User: How does this starting nanobody sit on its target, nitrogen regulatory protein PII from Methanomicrobiales?

Target: MKTLKLVRALFPPDKITIITAALEENGFFRMLFTPVEGTAKRHSSSFFACRSFRDSNLLPWIQLEMVVDYSRTDELISTLMDTCQARGIDIHIHILPVEKAIFPGNGEIPDDSLAGGSSGITV

Nanobody: QVQLQESGGGLVQAGGSLRLSCAASGNLSSIPRIGWYRQAPGKEREFVAAINNRGTTLYADSVKGRFTISRDNAKNTVYLQMNSLKPEDTAVYYCASNARKYWGQGTQVTVSS

This is the structural model for those sequences.
Amino acid sequence: MKTLKLVRALFPPDKITIITAALEENGFFRMLFTPVEGTAKRHSSSFFACRSFRDSNLLPWIQLEMVVDYSRTDELISTLMDTCQARGIDIHIHILPVEKAIFPGNGEIPDDSLAGGSSGITV
Amino acid sequence: QVQLQESGGGLVQAGGSLRLSCAASGNLSSIPRIGWYRQAPGKEREFVAAINNRGTTLYADSVKGRFTISRDNAKNTVYLQMNSLKPEDTAVYYCASNARKYWGQGTQVTVSS
Repeated sequence: MKTLKLVRALFPPDKITIITAALEENGFFRMLFTPVEGTAKRHSSSFFACRSFRDSNLLPWIQLEMVVDYSRTDELISTLMDTCQARGIDIHIHILPVEKAIFPGNGEIPDDSLAGGSSGITV
Repeated sequence: QVQLQESGGGLVQAGGSLRLSCAASGNLSSIPRIGWYRQAPGKEREFVAAINNRGTTLYADSVKGRFTISRDNAKNTVYLQMNSLKPEDTAVYYCASNARKYWGQGTQVTVSS
């Protein structure tokens, strides 16, 4: 039975190209990106601003998600961490279990549906 | 699982050079990525350089142009050539693999002014 993880990474939107390139070089593909907004540490004074839902206490981020085999999770994390530390990029990483992944057809997970594949082949 | 052992540290004057070695007990060619990290007294451990199994390198901005990481799969060893050393480079240097899960014991590098 394959053990699958969802690796979720949150980083500034202007860093998407740098992070994507590092991941692809290390054989990680099939990335999903979602623009998100989050509160910042310094937004405690936002109560005194105009009551706009788009006020400065919301900061843009990119949420990257990849489903990988457990055996490649550590390599993926180190690629993200080293890339971001080398460039001073703020990044947050969450690892979530994936109970099951289902495809039309025979219910098997194709190797090319995972971000890093299941065989350890480097592209 | 890989065991890692650092060597090559020592005392050197500013502007000097050192070459650190990270010997792996297992098959280095099967390790997708290995890196060097350092920890100065009173500071957090920080990234220095890494190399993947295709030879692609990554450097912290503070060491670019002065440090060179390389790997020799036949000798199961990753090297860090450190040139133009500064007192700010003084730290314990560690090598690590697999999401920083497997670490060596560290080697002290001291750069005197």

Expert: It lies against target helices. Numbering each chain sequentially, binder Arg33, Tyr37, Phe47, Leu58 and Arg100 gather around target Asp82, with Phe47 also reaching target Gln85 and Ala86. Every structure and change in binding described here is computed, not measured.

User: Take serine in place of Arg33, aspartate in place of Asn98 and tyrosine in place of Arg100. Both arginines form salt bridges with target Asp82, while Asn98 grazes target Asp74. Would this variant lose grip?

Expert: Yes, its predicted grip loosens sharply, and no reliable pose emerges. Removing positive charges and adding a negative one probably suits this acidic surface poorly, though no single change can be blamed.

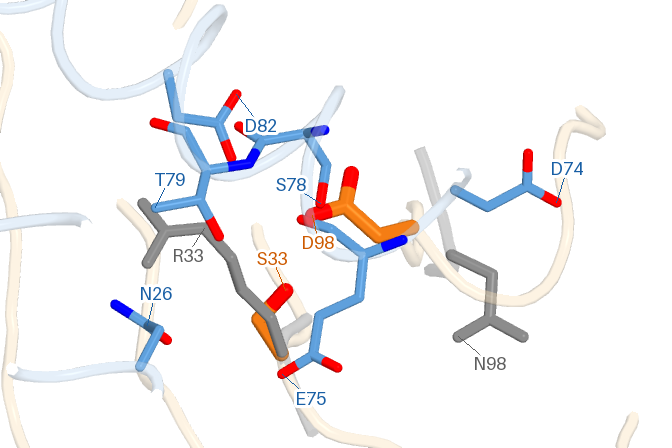
Serine in place of binder Arg33 and aspartate in place of Asn98 near target Asp74 and Asp82, with old side chains gray, new ones orange and target residues blue. Only one of the repeated predictions is pictured each time, with dashes for its possible hydrogen bonds; a bond that most other predictions lack is treated as absent in the text.

User: Next is tyrosine in place of Leu58, which rests on target Asp82, Thr83 and Ala86 from CDR2. True or false: it binds less tightly than the best design so far.

Expert: True, far less tightly in the prediction, with no dependable pose. The ring may be too bulky here.

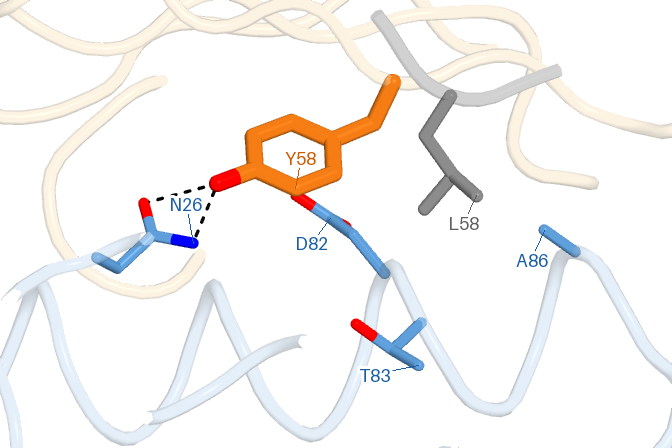
Tyrosine in place of binder Leu58, near target Asp82, Thr83 and Ala86.

User: Is serine in place of CDR3's Asn98, which skims target Asp74, an improvement?

Expert: No, it is predicted to be on par. Serine also just skims Asp74, suggesting a peripheral position. Elsewhere, binder Arg54 gains bonds to target Asn26 and Glu75.

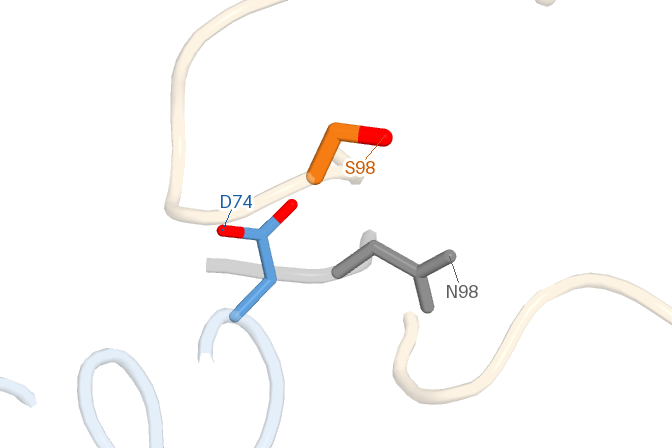
Serine in place of binder Asn98, near target Asp74.

User: CDR2's Asn52 brushes target Asn26. Would arginine in its place weaken the grip?

Expert: Yes, the modelled grip loosens and the pose becomes uncertain. Acidic neighbours alone apparently do not make a site suit arginine.

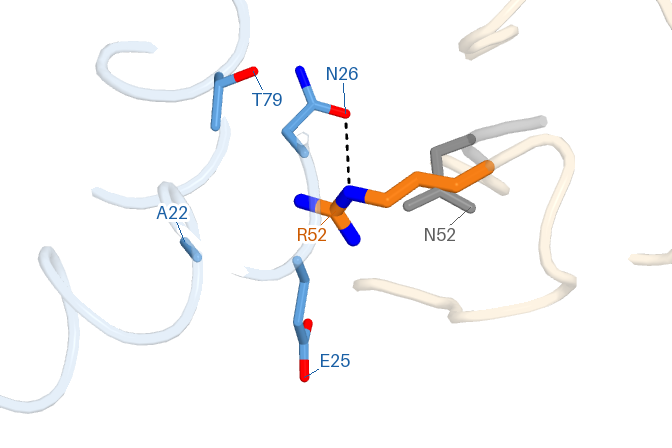
Arginine in place of binder Asn52, near target Glu25 and Asn26.

User: CDR3's Ala99 sits against target Asp74 and Ile77. True or false: valine in its place binds less tightly.

Expert: False; predicted binding is roughly equal. Valine only grazes target Ser78, so its extra bulk seems to buy nothing.

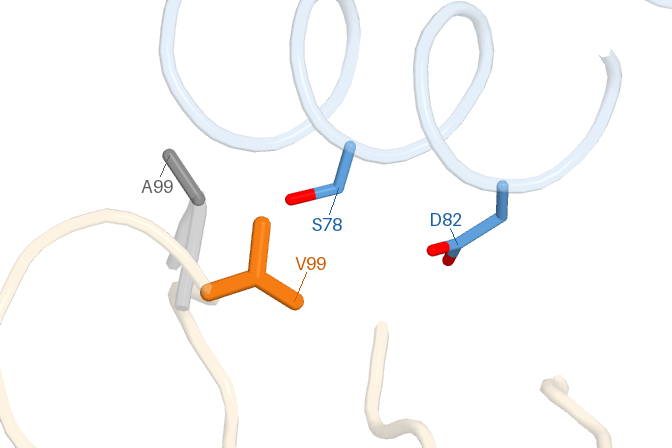
Valine in place of binder Ala99, near target Ser78 and Asp82.

User: Does tyrosine in place of Pro32, which leans on target Glu75 from CDR1, improve binding?

Expert: No, it is a predicted step backward, without a trustworthy pose. A large ring may crowd the helix.

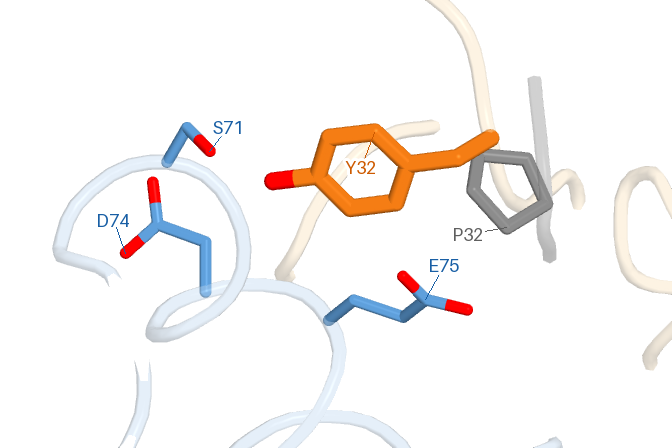
Tyrosine in place of binder Pro32, near target Asp74 and Glu75.

User: Consider tryptophan in place of Arg33, phenylalanine in place of Thr56 and alanine in place of Asn98. The old residues meet target Asp82, Glu25 and, faintly, Asp74, respectively. Would the grip slip?

Expert: Yes, greatly, by the prediction, and no pose is convincing. Losing Arg33's salt bridge is a plausible cause, but the added rings could also interfere.

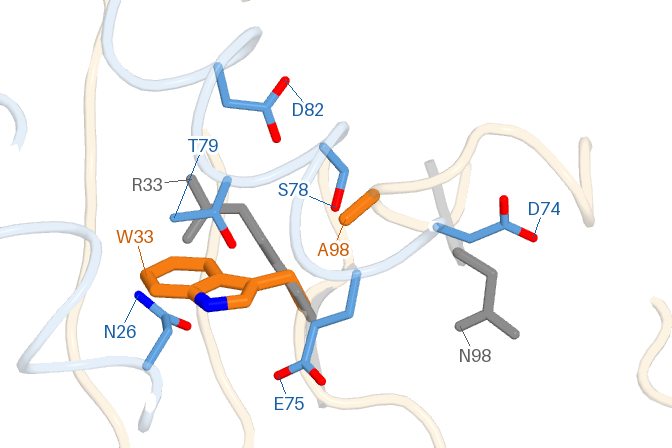
Tryptophan in place of binder Arg33 and alanine in place of Asn98, near target Asp74, Ser78 and Asp82.

User: CDR2's Thr56 lies against target Glu25. True or false: valine in its place binds less tightly.

Expert: False; computed binding is about equal. The similarly shaped valine keeps that contact, so threonine's hydroxyl looks dispensable.

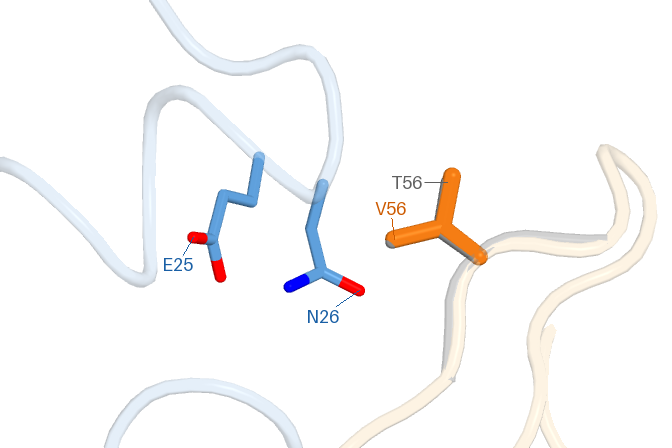
Valine in place of binder Thr56, near target Glu25 and Asn26.

User: Is threonine in place of Asn52, at its light contact with target Asn26, an improvement?

Expert: No, it is modelled as a step backward, with the pose unresolved. Even a small polar substitute seems unable to stand in for asparagine.

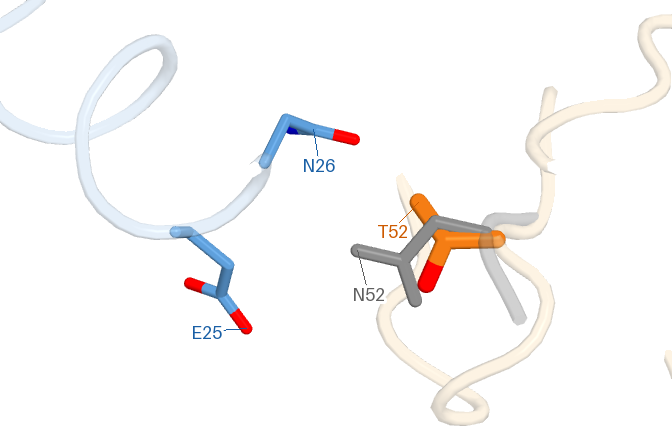
Threonine in place of binder Asn52, near target Glu25 and Asn26.

User: Would threonine in place of Leu58, which covers target Asp82, Thr83 and Ala86, cost any grip?

Expert: No, the expected grip stays about the same. Threonine hydrogen-bonds to target Asn26, perhaps offsetting the lost packing.

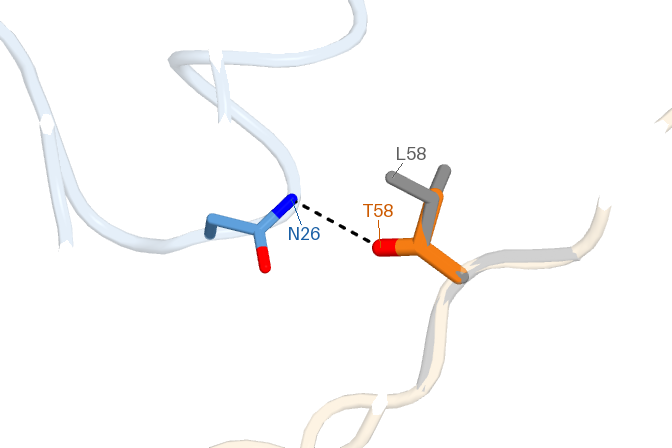
Threonine in place of binder Leu58, near target Asn26.

User: True or false: glycine in place of Pro32, which touches target Glu75, weakens binding.

Expert: False; predicted binding is much the same. Glycine hardly reaches Glu75, but binder Arg54 gains a salt bridge to it and a hydrogen bond to target Asn26, possibly compensating.

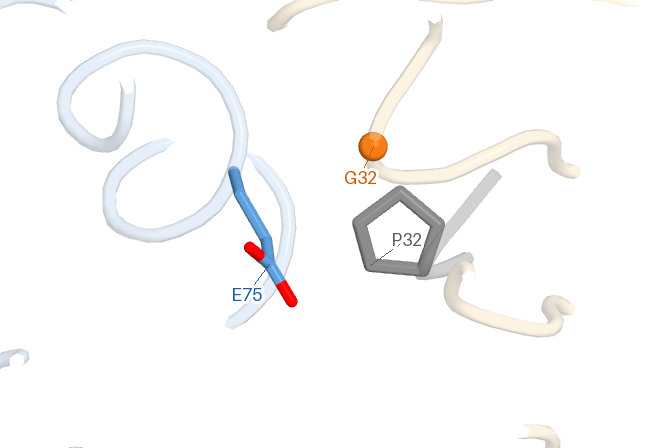
Glycine in place of binder Pro32, near target Glu75.

User: Is glycine in place of Asn52, on the edge of target Asn26, an improvement?

Expert: No, the prediction is a step backward, with no firm pose. Large, small and absent side chains all fall short, suggesting asparagine matters more than its faint contact explains.

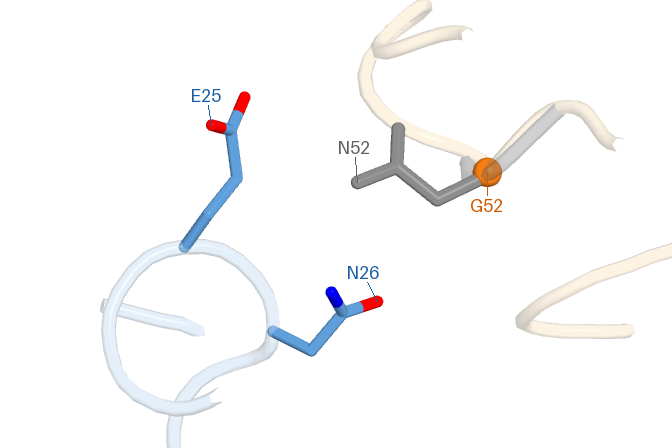
Glycine in place of binder Asn52, near target Glu25 and Asn26.

User: With alanine in place of Thr56, which rests on target Glu25, would the grip loosen?

Expert: No, the predicted grip tightens, making this the best design so far. Alanine lies against target Asn26, and binder Arg33 gains hydrogen bonds to target Ser78. The smaller side chain may let the binder settle differently.

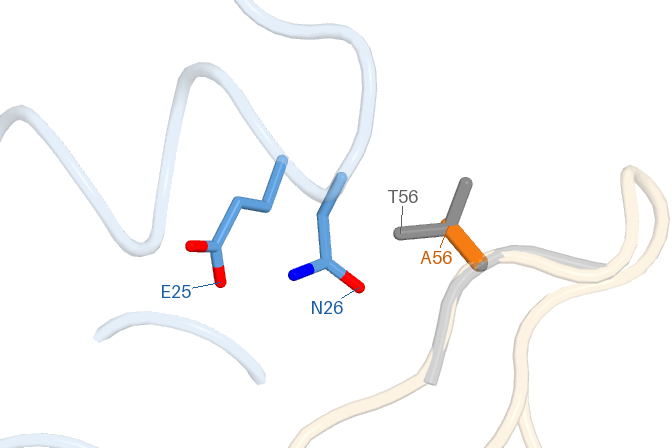
Alanine in place of binder Thr56, near target Glu25 and Asn26.

User: Keeping Ala56, put valine in place of CDR2's Tyr59, which has no steady target contact. True or false: it binds less tightly.

Expert: False; it is predicted to bind more tightly and is carried forward. Val59's backbone hydrogen-bonds to target Arg87 and binder Asn52 to target Asn26, although Arg33 loses some contact with target Ser78 and Glu75. The side chain's effect is probably indirect.

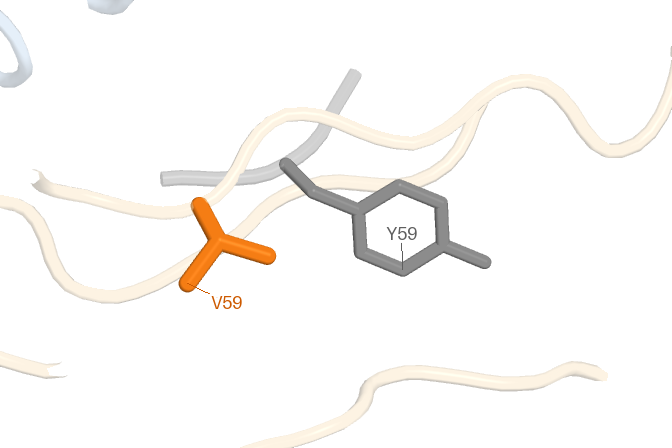
Valine in place of binder Tyr59, with no target residue close enough to draw.

User: Does asparagine in place of Leu58, still on target Asp82, Thr83 and Ala86, improve that design?

Expert: No, it is a large predicted step backward, leaving the pose in doubt. In this setting, asparagine perhaps finds nothing to replace leucine's packing.

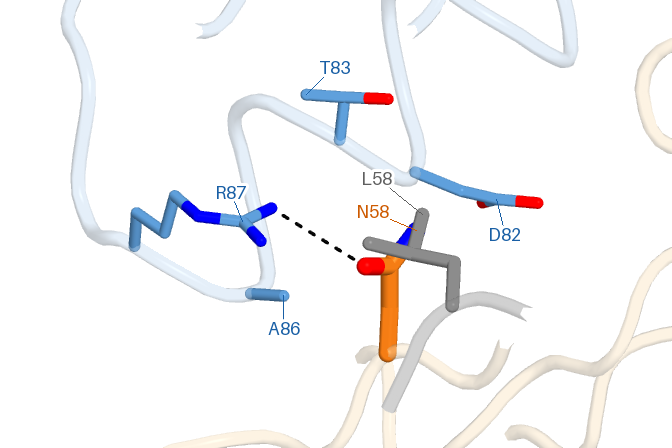
Asparagine in place of binder Leu58, near target Asp82, Thr83, Ala86 and Arg87.

User: Now combine arginine in place of Ala56, asparagine in place of Leu58 and asparagine in place of Arg100. Ala56 touches target Glu25, Leu58 has the same contacts, and Arg100 bonds to target Asp82 and Gln85. Would this lose grip?

Expert: No, the modelled grip tightens, and all three changes are kept. Arg56 lies along Glu25, Asn58 touches Asp82 and hydrogen-bonds to target Arg87, and Asn100 grazes target Met81. Binder Tyr37 moves its hydrogen bond from Asp82 to Gln85, and Val59 loses its bond. Since Asn58 alone fares badly, the gain appears to depend on one or both accompanying changes.

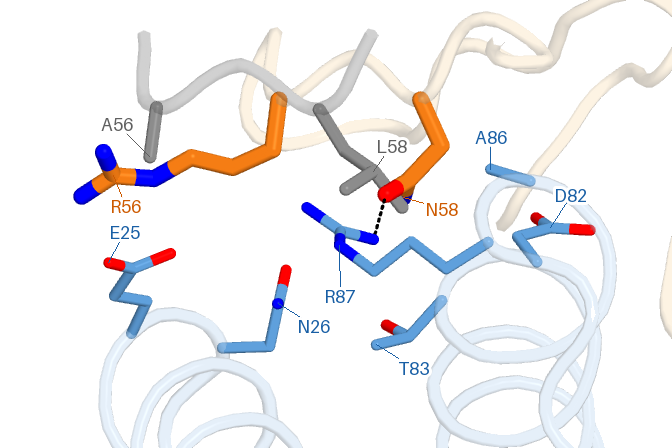
Asparagine in place of binder Leu58 and arginine in place of Ala56, near target Glu25, Asp82 and Arg87.

User: CDR2's Arg54 bonds to the backbone of target Asn26 and pairs with target Glu75, though near the positive target Arg72. True or false: valine in its place binds less tightly.

Expert: True, far less tightly as computed, with no credible pose. Valine can supply neither bond, which likely outweighs any relief from repulsion.

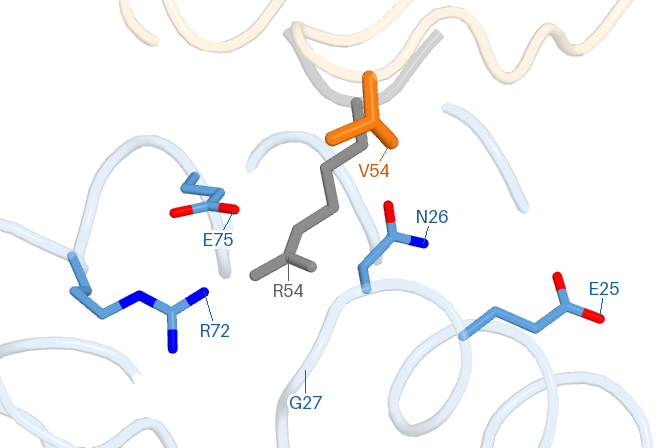
Valine in place of binder Arg54, near target Asn26, Arg72 and Glu75.

User: Is glycine in place of CDR2's Asn53, which brushes target Glu75, an improvement?

Expert: Yes, a predicted improvement, and it is kept. Glycine makes no steady target contact, so contacts do not explain this; it may ease the loop's turn beside binder Arg54.

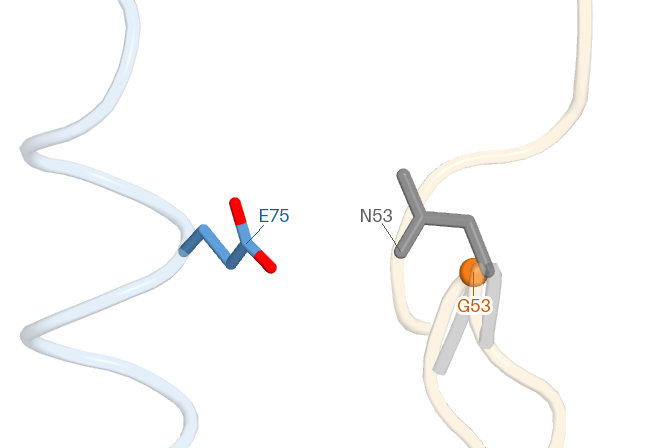
Glycine in place of binder Asn53, near target Glu75.

User: Which design is best overall?

Expert: The one with Gly53, Arg56, Asn58, Val59 and Asn100, predicted to bind far better than the start, with a confidently modelled interface.

Its sequence: QVQLQESGGGLVQAGGSLRLSCAASGNLSSIPRIGWYRQAPGKEREFVAAINGRGRTNVADSVKGRFTISRDNAKNTVYLQMNSLKPEDTAVYYCASNANKYWGQGTQVTVSS

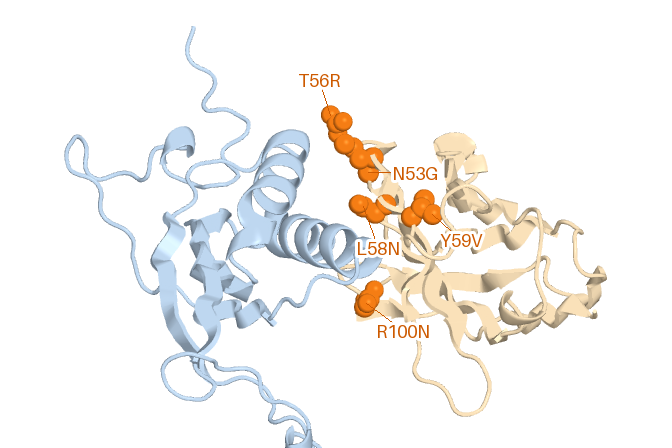
The final complex, target pale blue and binder pale orange, with side chains that differ from the start as orange spheres.

User: What does this target want from a binder?

Expert: The predictions favor arginines at binder positions 33 and 54, pairing with target Asp82 and Glu75, and Asn52 hydrogen-bonding to target Asn26. Framework aromatics cover the helix, with binder Tyr37 on target Gln85 and Phe47 on target Asp82, Gln85 and Ala86, though neither is varied here.

They also favor glycine at binder position 53, valine at 59, and the combination of Arg56, Asn58 and Asn100, in which the first two bond to target Glu25 and Arg87. Binder positions 98 and 99 tolerate modest swaps. They argue against tyrosine at 32 or 58, asparagine at 58 on its own, replacing Asn52 or Arg54, and, less certainly, removing Arg33.